The binder, an antibody Fv, covers a surface of ribonuclease P protein component 1 from Candidatus Micrarchaeota that consists mostly of strands, bordered by loops and short helical stretches. Charged and nonpolar side chains lie side by side across it. All structures and binding effects described here are computed, and none is measured.

Target sequence: MLHELIGLYAKVIDCKDGSQIGIEGRVINETKNLLYLRHDSKTRKVVKKISKFRFSHDGDSFVVDGVEINFRPYERTEKALKFYKRRKLNK

Starting binder: VH: EVQLVESGAEVKKPGASVKVSCKASGYTFTDSYIHWVRQAPGQRLEWMGWIKPESGHPKYSQKFQDRVTITRDTSASTAYMELSSLRSEDTAIYYCARYKIKILSRGGGGPYIEYFYWGQGTLVTVSS VL: QSALTQPASVSGSPGQSITISCTGTSSDVFFLDDVSWFQQHPGKAPKLMLYDVSKRPSGVSSRFSGSKSGNTASLTISGLQAEDEADYYCSSDGSGNNYVFGGGTKLTVL

Predicted complex (target, then binder):
């Protein structure tokens, strides 16, 4: 679940690059450094490490600092388990 | 202590422009957004736009985008809102407000604190 | 008209609980997930009372609580006091980070 960001709906709620603030959409692709968000038939690239995101998953939403997801998809399993464990403990 | 001190009240004629300043203190000016919100006498709060002072990037309400310019001077810790082509219906109190989110947990998706602090407001009166 | 709809006024007696609603459209995926509430006394700047639907900033009384159900967010004030008489506004980040305020609700303490 948390090891795959593709399919989540996302909104850039803060970014050091002001032009990326407010970009939103369905995550359709991901690299180590970027999320690709699709909205209204447009795809935009967003830099993870300089951004804060709100994600929607199964009717819940949560805020993430992009530095915490700045890793390659295939590295995600170990890091996602730590990320998920911290989220559950902070509840 | 966070403070946002706005410039003094202004009286303007229709067709003129006004530039309101908002001097911030008590926090790092580039860590936050500055919103501009106005309120006509007896009426509702109306969002005009924001600026992210770190980048200087503004966002404008569609209603105001043709007449408003929001800027900042980071060396003076001051944001500015300029409204041009003033009309009588632009008579209002103009507020600036600091907005920031601080994410508390390391390792992602955790609780956060929101800061939302308002200046005292600047009365702008537009009369012929 | 505002994209967030509030009743124009509500009233209550000291000691009662009252609820102010804030209703918007359901088309936004993050609809009302980030609702904030502001209190404004006459002649004063607004003050943040709640954010993220239900969270209280430091220094805000626990008499103020918030919730969300469907396309409606709610502010509840328990143990109503005379100083609670004020205007109350909800707000949310709309699509593309276009901020929006509700129309405001005047609370009268009888």
């Amino acid at each position: 679940m948390l090891h795959e960001l593709i399919g989540l709906y996302a909104k850039v709620i803060d970014c050091k690059d002001g032009s990326q603030i407010g970009i939103e959409g369905r995550v359709i692709n991901e690299t180590k450094n970027l999320l690709y968000l699709r909205h209204d038939s447009k795809t935009r690239k967003v830099v993870k490490k300089i951004s804060k995101f709100r994600f929607s998953h199964d009717g819940d939403s949560f805020v993430v600092d992009g530095v915490e997801i700045n890793f390659r998809p295939y590295e995600r399993t170990e890091k996602a388990l730590k990320f998920y464990k911290r989220r559950k403990l902070n509840k | 202590e966070v403070q946002l001190v706005e410039s003094g009240a202004e009286v303007k004629k229709p067709g003129a422009s006004v530039k309101v300043s908002c001097k911030a203190s008590g926090y790092t000016f580039t860590d936050s957004y500055i919103h501009w919100v106005r309120q006509a006498p007896g009426q509702r709060l109306e969002w005009m736009g924001w600026i992210k002072p770190e980048s200087g990037h503004p966002k404008y309400s569609q209603k105001f985008q043709d007449r408003v310019t929001i800027t900042r001077d980071t060396s003076a810790s001051t944001a500015y809102m300029e409204l041009s082509s003033l009309r009588s219906e632009d008579t209002a109190i103009y507020y600036c407000a600091r907005y920031k989110i601080k994410i508390l947990s390391r390792g992602g998706g955790g609780p956060y604190i929101e800061y939302f602090y308002w200046g005292q407001g600047t009365l702008v009166t537009v009369s012929s | 008209q505002s994209a967030l709809t509030q009743p124009a006024s509500v009233s209550g007696s000291p000691g009662q609980s009252i609820t102010i609603s804030c209703t918007g459209t359901s088309s936004d995926v993050f609809f009302l997930d980030d609702v904030s509430w502001f209190q404004q006394h006459p002649g004063k700047a607004p003050k943040l009372m709640l954010y993220d639907v239900s969270k209280r900033p430091s220094g805000v009384s626990s008499r103020f609580s918030g919730s969300k159900s469907g396309n409606t967010a709610s502010l509840t004030i328990s143990g109503l006091q005379a100083e609670d008489e004020a205007d109350y506004y909800c707000s949310s980040d709309g699509s593309g980070n276009n901020y929006v305020f509700g129309g405001g609700t005047k609370l009268t303490v009888l």

Numbering runs sequentially along each chain and follows no antibody scheme. Each mutant is compared with the baseline, the best design up to that point.

The predicted affinity conferred by heavy-chain W50->Y + I101->L + I103->W falls far below that of the starting design. In the baseline, heavy-chain W50 in CDR-H2 rests on target I21. In CDR-H3, I101 grazes target I13 and K52, while I103 lies against target K52, V63 and D65. The mutant has no reliable pose. Tryptophan may be too bulky at position 103, but the substitutions cannot be separated.

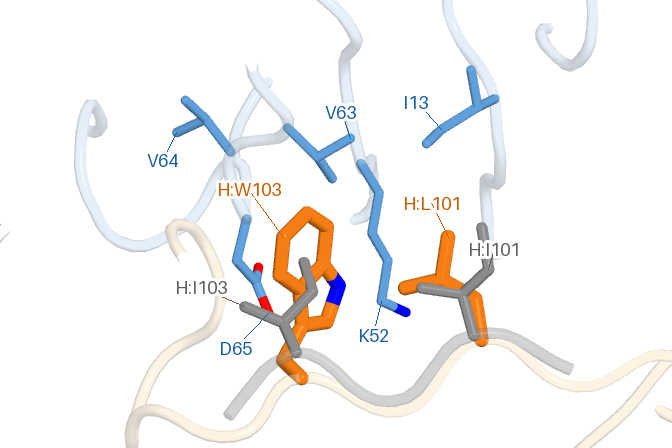
Heavy-chain I103->W and I101->L, laid onto the baseline pose near target I13, K52, V63 and D65, with old side chains gray, new ones orange and target residues blue. Only one of the repeated predictions is pictured each time, with dashes for its possible hydrogen bonds; the text follows the consensus of the predictions, so the two can differ.

The heavy-chain Y33->R + R106->T variant is predicted to lose much of its affinity. Heavy-chain Y33 in CDR-H1 originally hydrogen-bonds to target D14 and contacts target I21, whereas R106 in CDR-H3 only brushes target E68 and R86. Arginine could in principle pair with D14, but no dependable pose emerges. Its charge may be a poor match for the neighboring nonpolar I21.

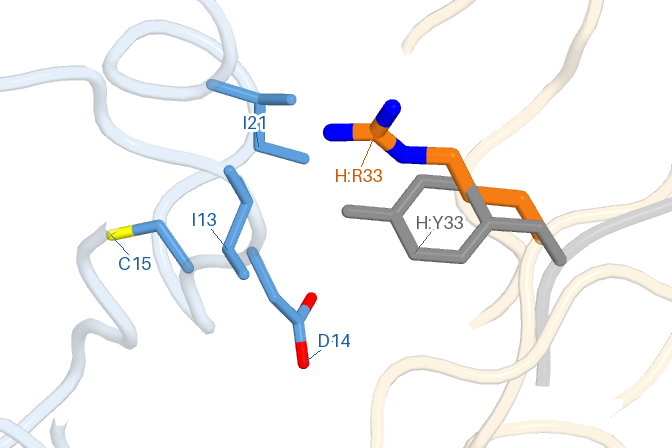
Heavy-chain Y33->R, laid onto the baseline pose beside target I13, D14, C15 and I21.

For light-chain F30->E + N97->I, the prediction is greatly weakened binding. Light-chain F30 in CDR-L1 spreads across target Y9, A10, K11, R54, F55, S56 and S61. Light-chain N97 in CDR-L3 hydrogen-bonds to target K11 and the V12 backbone. The new placement is uncertain, but glutamate lacks the flat nonpolar face of the ring, and the isoleucine side chain cannot form hydrogen bonds.

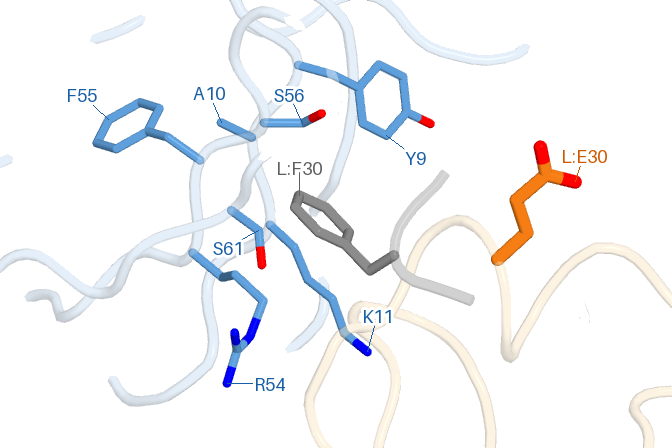
Light-chain F30->E, laid onto the baseline pose among target Y9, K11, R54 and S56.

The computed affinity with heavy-chain E54->P + I103->T + G108->S trails the baseline by a wide margin. Heavy-chain E54 in CDR-H2 barely reaches target K16, and G108 in CDR-H3 skims target V64, E68 and F83. Threonine shortens position 103 and brings a hydroxyl to its contact with target V63, while proline restricts the backbone. Without a trustworthy pose, the cause remains open.

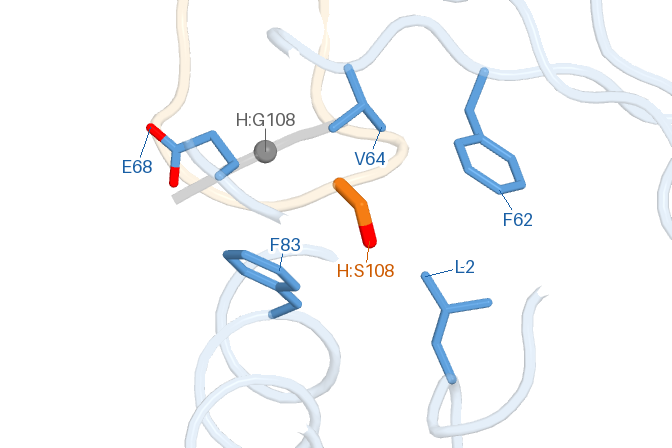
Heavy-chain G108->S near target F62, V64, E68 and F83.

The heavy-chain H57->Y + G109->R variant gains predicted affinity and becomes the baseline. At position 57 in CDR-H2, tyrosine gives up the histidine's hydrogen bond to the target G18 backbone but extends the packing from G18 to S19. Heavy-chain R109 in CDR-H3, like the glycine before it, only grazes target V63 and V64. The broader ring contact is a plausible source of the gain, although neither substitution is tested alone.

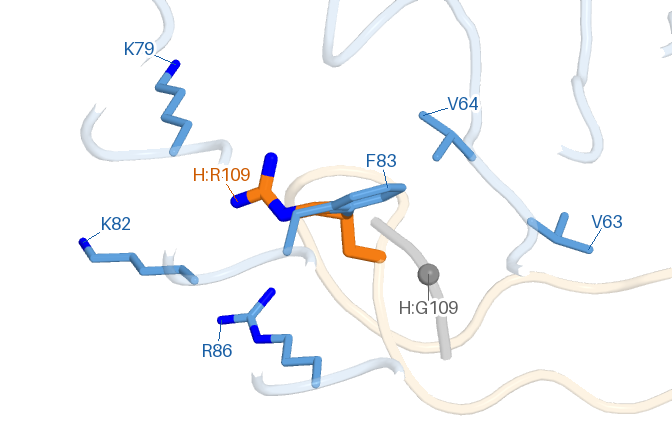
Heavy-chain G109->R near target V63, V64, F83 and R86.

Binding is modelled as weaker with heavy-chain Y33->F + light-chain G94->D. Heavy-chain F33 still lies on target D14 and I21 but has no hydroxyl to bond with D14. Light-chain D94 in CDR-L3 loses the glycine's backbone hydrogen bond to target K11 and forms no salt bridge in its place. Heavy-chain E114 gains a salt bridge to target R54, but light-chain V29 and F30 leave target Y9, and heavy-chain G107 loses its backbone bond to target E68. The cost may therefore be spread across the interface.

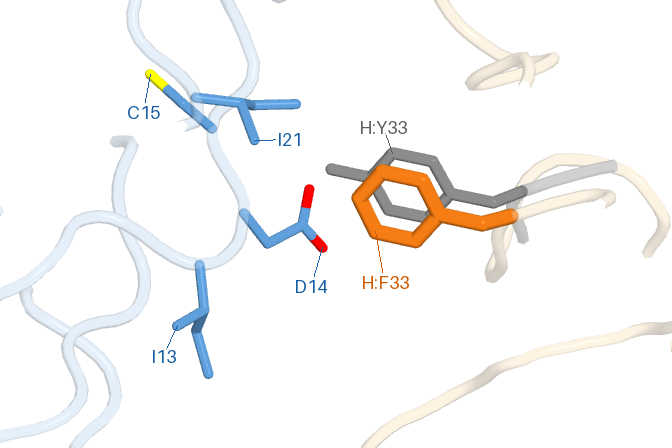
Heavy-chain Y33->F beside target D14 and I21.

The expected affinity conferred by heavy-chain S105->L + E114->Q + light-chain G96->A is below that of the baseline. Neither heavy-chain position, both in CDR-H3, holds a steady target contact before or after. Light-chain G96 in CDR-L3 lightly touches target G22 and E24, and alanine does not keep that contact. These small differences do not explain the loss.

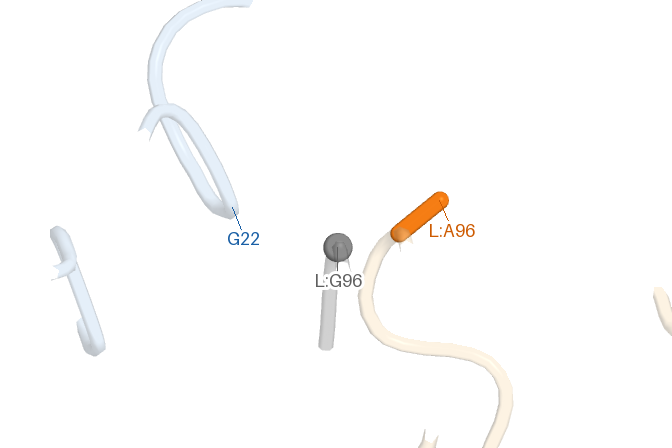
Light-chain G96->A near target G22.

The heavy-chain S55->F + light-chain D52->E variant suffers a large predicted loss of affinity. Heavy-chain S55 in CDR-H2 sits at the edge of target K16 and G18, and light-chain D52 in CDR-L2 forms a salt bridge with target R54. The mutant cannot be placed with confidence. The phenyl ring may crowd the target loop, or the longer acid may fit R54 poorly despite keeping its charge.

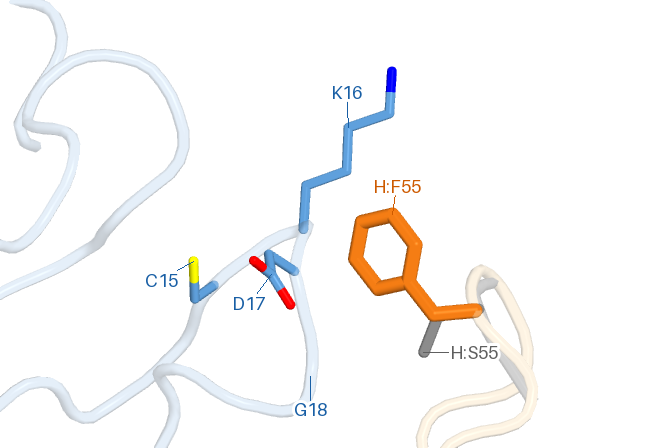
Heavy-chain S55->F, laid onto the baseline pose near target K16, D17 and G18.

For heavy-chain I101->Y + light-chain F30->L + G96->E, computed binding is far weaker. No reliable pose is found. Tyrosine adds bulk where heavy-chain I101 brushes target I13, K52 and V63, and light-chain E96 puts an acid where glycine lay near target E24. Leucine keeps light-chain position 30 nonpolar but removes the ring from the patch around target Y9 and R54. Hydrophobicity alone may be insufficient there, though the other substitutions could be responsible.

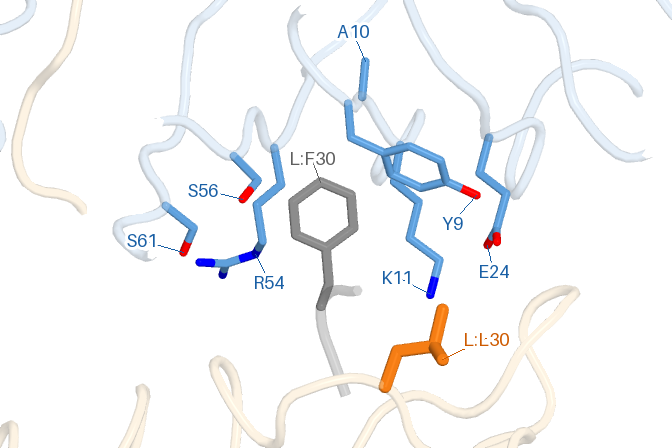
Light-chain F30->L, laid onto the baseline pose among target Y9, K11, R54 and S56.

The modelled affinity with light-chain G96->L + N97->V trails the baseline. Light-chain L96 exchanges marginal contact with target G22 and E24 for marginal contact with I13. Light-chain V97 has no steady contact, whereas asparagine bonded to the target V12 backbone and lay against I21 and G22. This site appears to suit a polar amide better than a branched hydrocarbon.

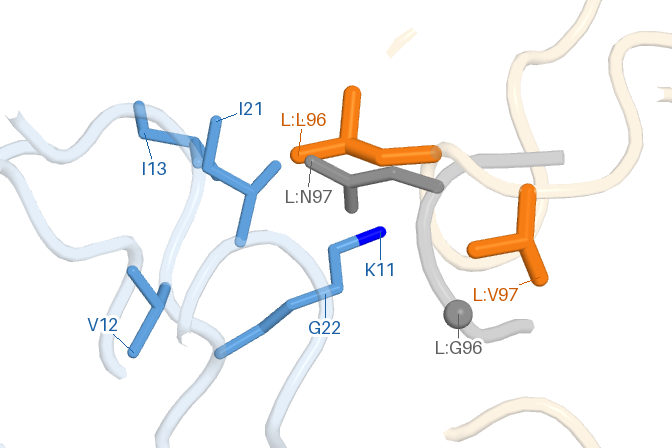
Light-chain N97->V and G96->L near target V12, I13, I21 and G22.

The heavy-chain G108->W + light-chain D33->N variant is predicted to gain affinity and is carried forward. Where glycine only skimmed the surface, heavy-chain W108 settles against target M1, F62 and V64, a nonpolar group well suited to an indole ring. Light-chain N33 in CDR-L1 stays against target S61 but moves its hydrogen bond from S61 to S56. Light-chain D34 also gains a salt bridge to target R54, and light-chain K68 bonds to the target G59 backbone. Both the new packing and the polar rearrangement may contribute.

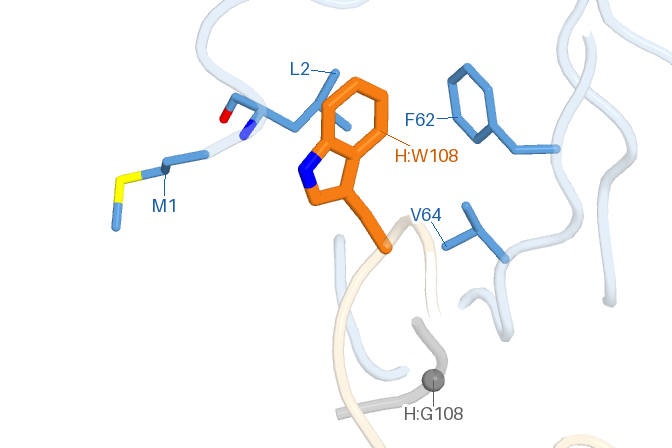
Heavy-chain G108->W against target M1, L2, F62 and V64, with the old binder laid onto the new pose.

With heavy-chain S55->D + I103->V + W108->L, predicted binding is about unchanged, and the baseline is retained. Heavy-chain D55 gains a hydrogen bond to the target G18 backbone but approaches the like-charged D17. Heavy-chain V103 keeps target K52 and D65 but loses V63. Heavy-chain L108 keeps target V64 and trades M1 and F62 for L2. Gains and losses may cancel, and leucine seems a workable partner for this nonpolar patch.

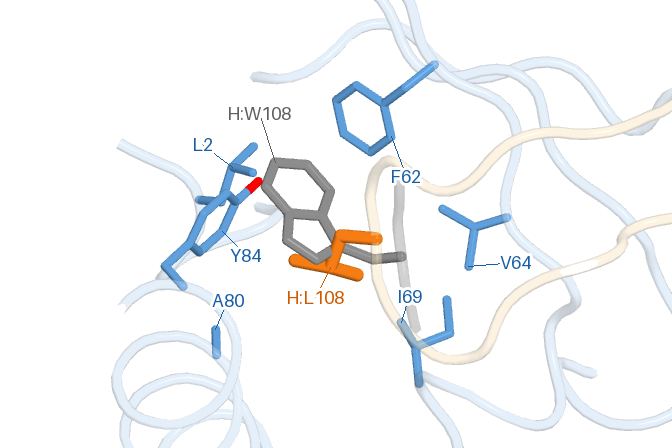
Heavy-chain W108->L near target L2, F62, V64 and I69, with the old binder laid onto the new pose.

The computed affinity conferred by heavy-chain E54->K + I103->V is lower than the baseline's. Heavy-chain position 54 has no steady contact with either charge. The shorter V103 retains target D65 but loses K52 and V63, while heavy-chain W108 picks up target H3. Reduced packing may contribute, but the previous mutant tolerates valine, so its effect probably depends on the accompanying substitutions.

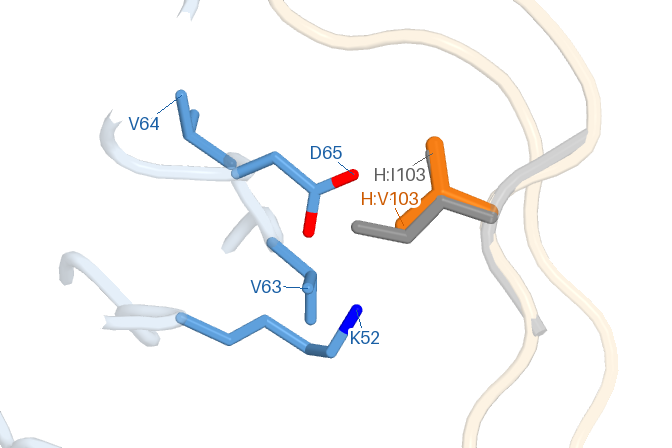
Heavy-chain I103->V beside target K52, V63, V64 and D65.

The heavy-chain Y33->I + light-chain D93->S + S95->A variant gains modelled affinity and replaces the baseline. Heavy-chain I33 keeps target I21 and gives up D14, so the tyrosine's hydrogen bond is dispensable in this combination. In CDR-L3, light-chain S93 bonds to target K11, which aspartate bound through its backbone. Light-chain A95 loses the serine's bond to target E24, and removal of the nearby D93 charge may suit that acidic neighborhood. Heavy-chain K52 gains packing on target G18 and I21, as does heavy-chain E54 on target K16. Closer seating of CDR-H2 may outweigh the lost hydrogen bonds.

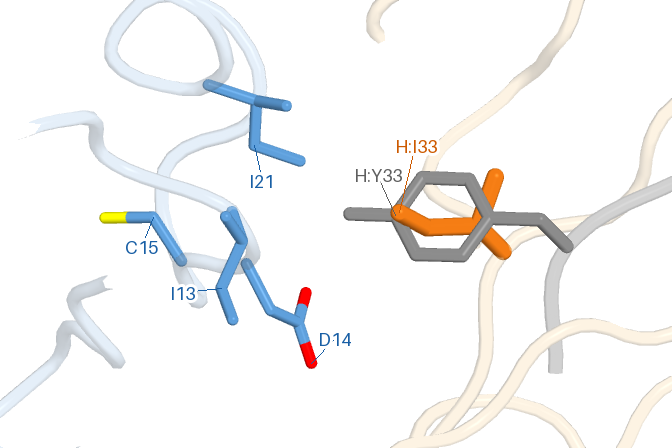
Heavy-chain Y33->I beside target I13, D14, C15 and I21.

For heavy-chain W50->G + Y57->V, the prediction is much weaker binding. Heavy-chain V57 still contacts target G18 and S19. Heavy-chain G50, however, has no side chain to cover target I21, and light-chain N97 also loses contact with I21. Uncovering this nonpolar residue is the likeliest explanation, although the smaller side chain at position 57 may add to the loss.

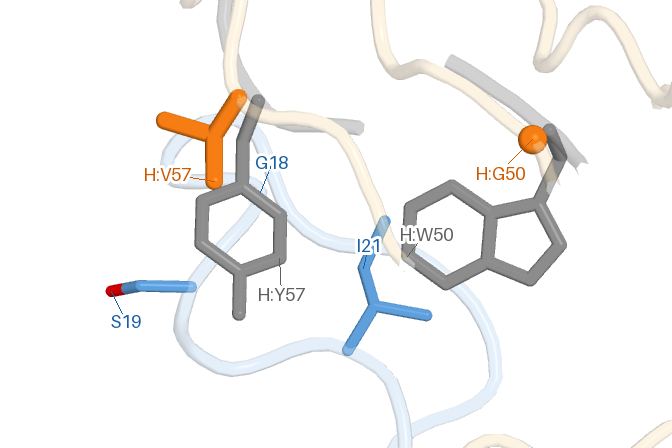
Heavy-chain Y57->V and W50->G near target G18, S19 and I21.

The best design overall carries heavy-chain Y33->I + H57->Y + G108->W + G109->R and light-chain D33->N + D93->S + S95->A. Its interface is modelled with confidence, and its predicted binding is far stronger than that of the starting design.

Final binder: VH: EVQLVESGAEVKKPGASVKVSCKASGYTFTDSIIHWVRQAPGQRLEWMGWIKPESGYPKYSQKFQDRVTITRDTSASTAYMELSSLRSEDTAIYYCARYKIKILSRGWRGPYIEYFYWGQGTLVTVSS VL: QSALTQPASVSGSPGQSITISCTGTSSDVFFLNDVSWFQQHPGKAPKLMLYDVSKRPSGVSSRFSGSKSGNTASLTISGLQAEDEADYYCSSSGAGNNYVFGGGTKLTVL

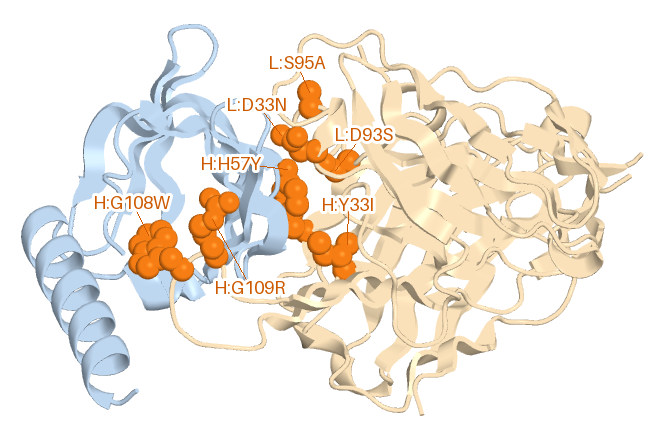
The final complex, with the target pale blue, the binder pale orange and side chains that differ from the start shown as orange spheres.

The predictions favor nonpolar cover of several target patches, although every inference rests on combined substitutions. Target I21 is covered by heavy-chain W50 and I33, with heavy-chain Y57 on the adjacent G18 and S19. The strand face around target Y9, K11 and R54 takes the aromatic ring of light-chain F30. The patch of target M1, L5, F62, V64 and I69 suits a large nonpolar side chain at heavy-chain position 108, preferably tryptophan. Isoleucine is the best-supported choice at heavy-chain position 103, against target K52 and D65.

Around these patches, the favored design pairs heavy-chain K52 with target D14, heavy-chain R106 with target E68, and both heavy-chain E114 and light-chain D52 with target R54. Light-chain S93, the G94 backbone and the N97 amide hydrogen-bond to target K11. The predictions argue against shrinking heavy-chain W50, removing the light-chain F30 ring, making light-chain N97 nonpolar or adding side chains at light-chain G94 and G96. They also discourage arginine at heavy-chain position 33 and aromatic bulk at heavy-chain positions 55, 101 and 103.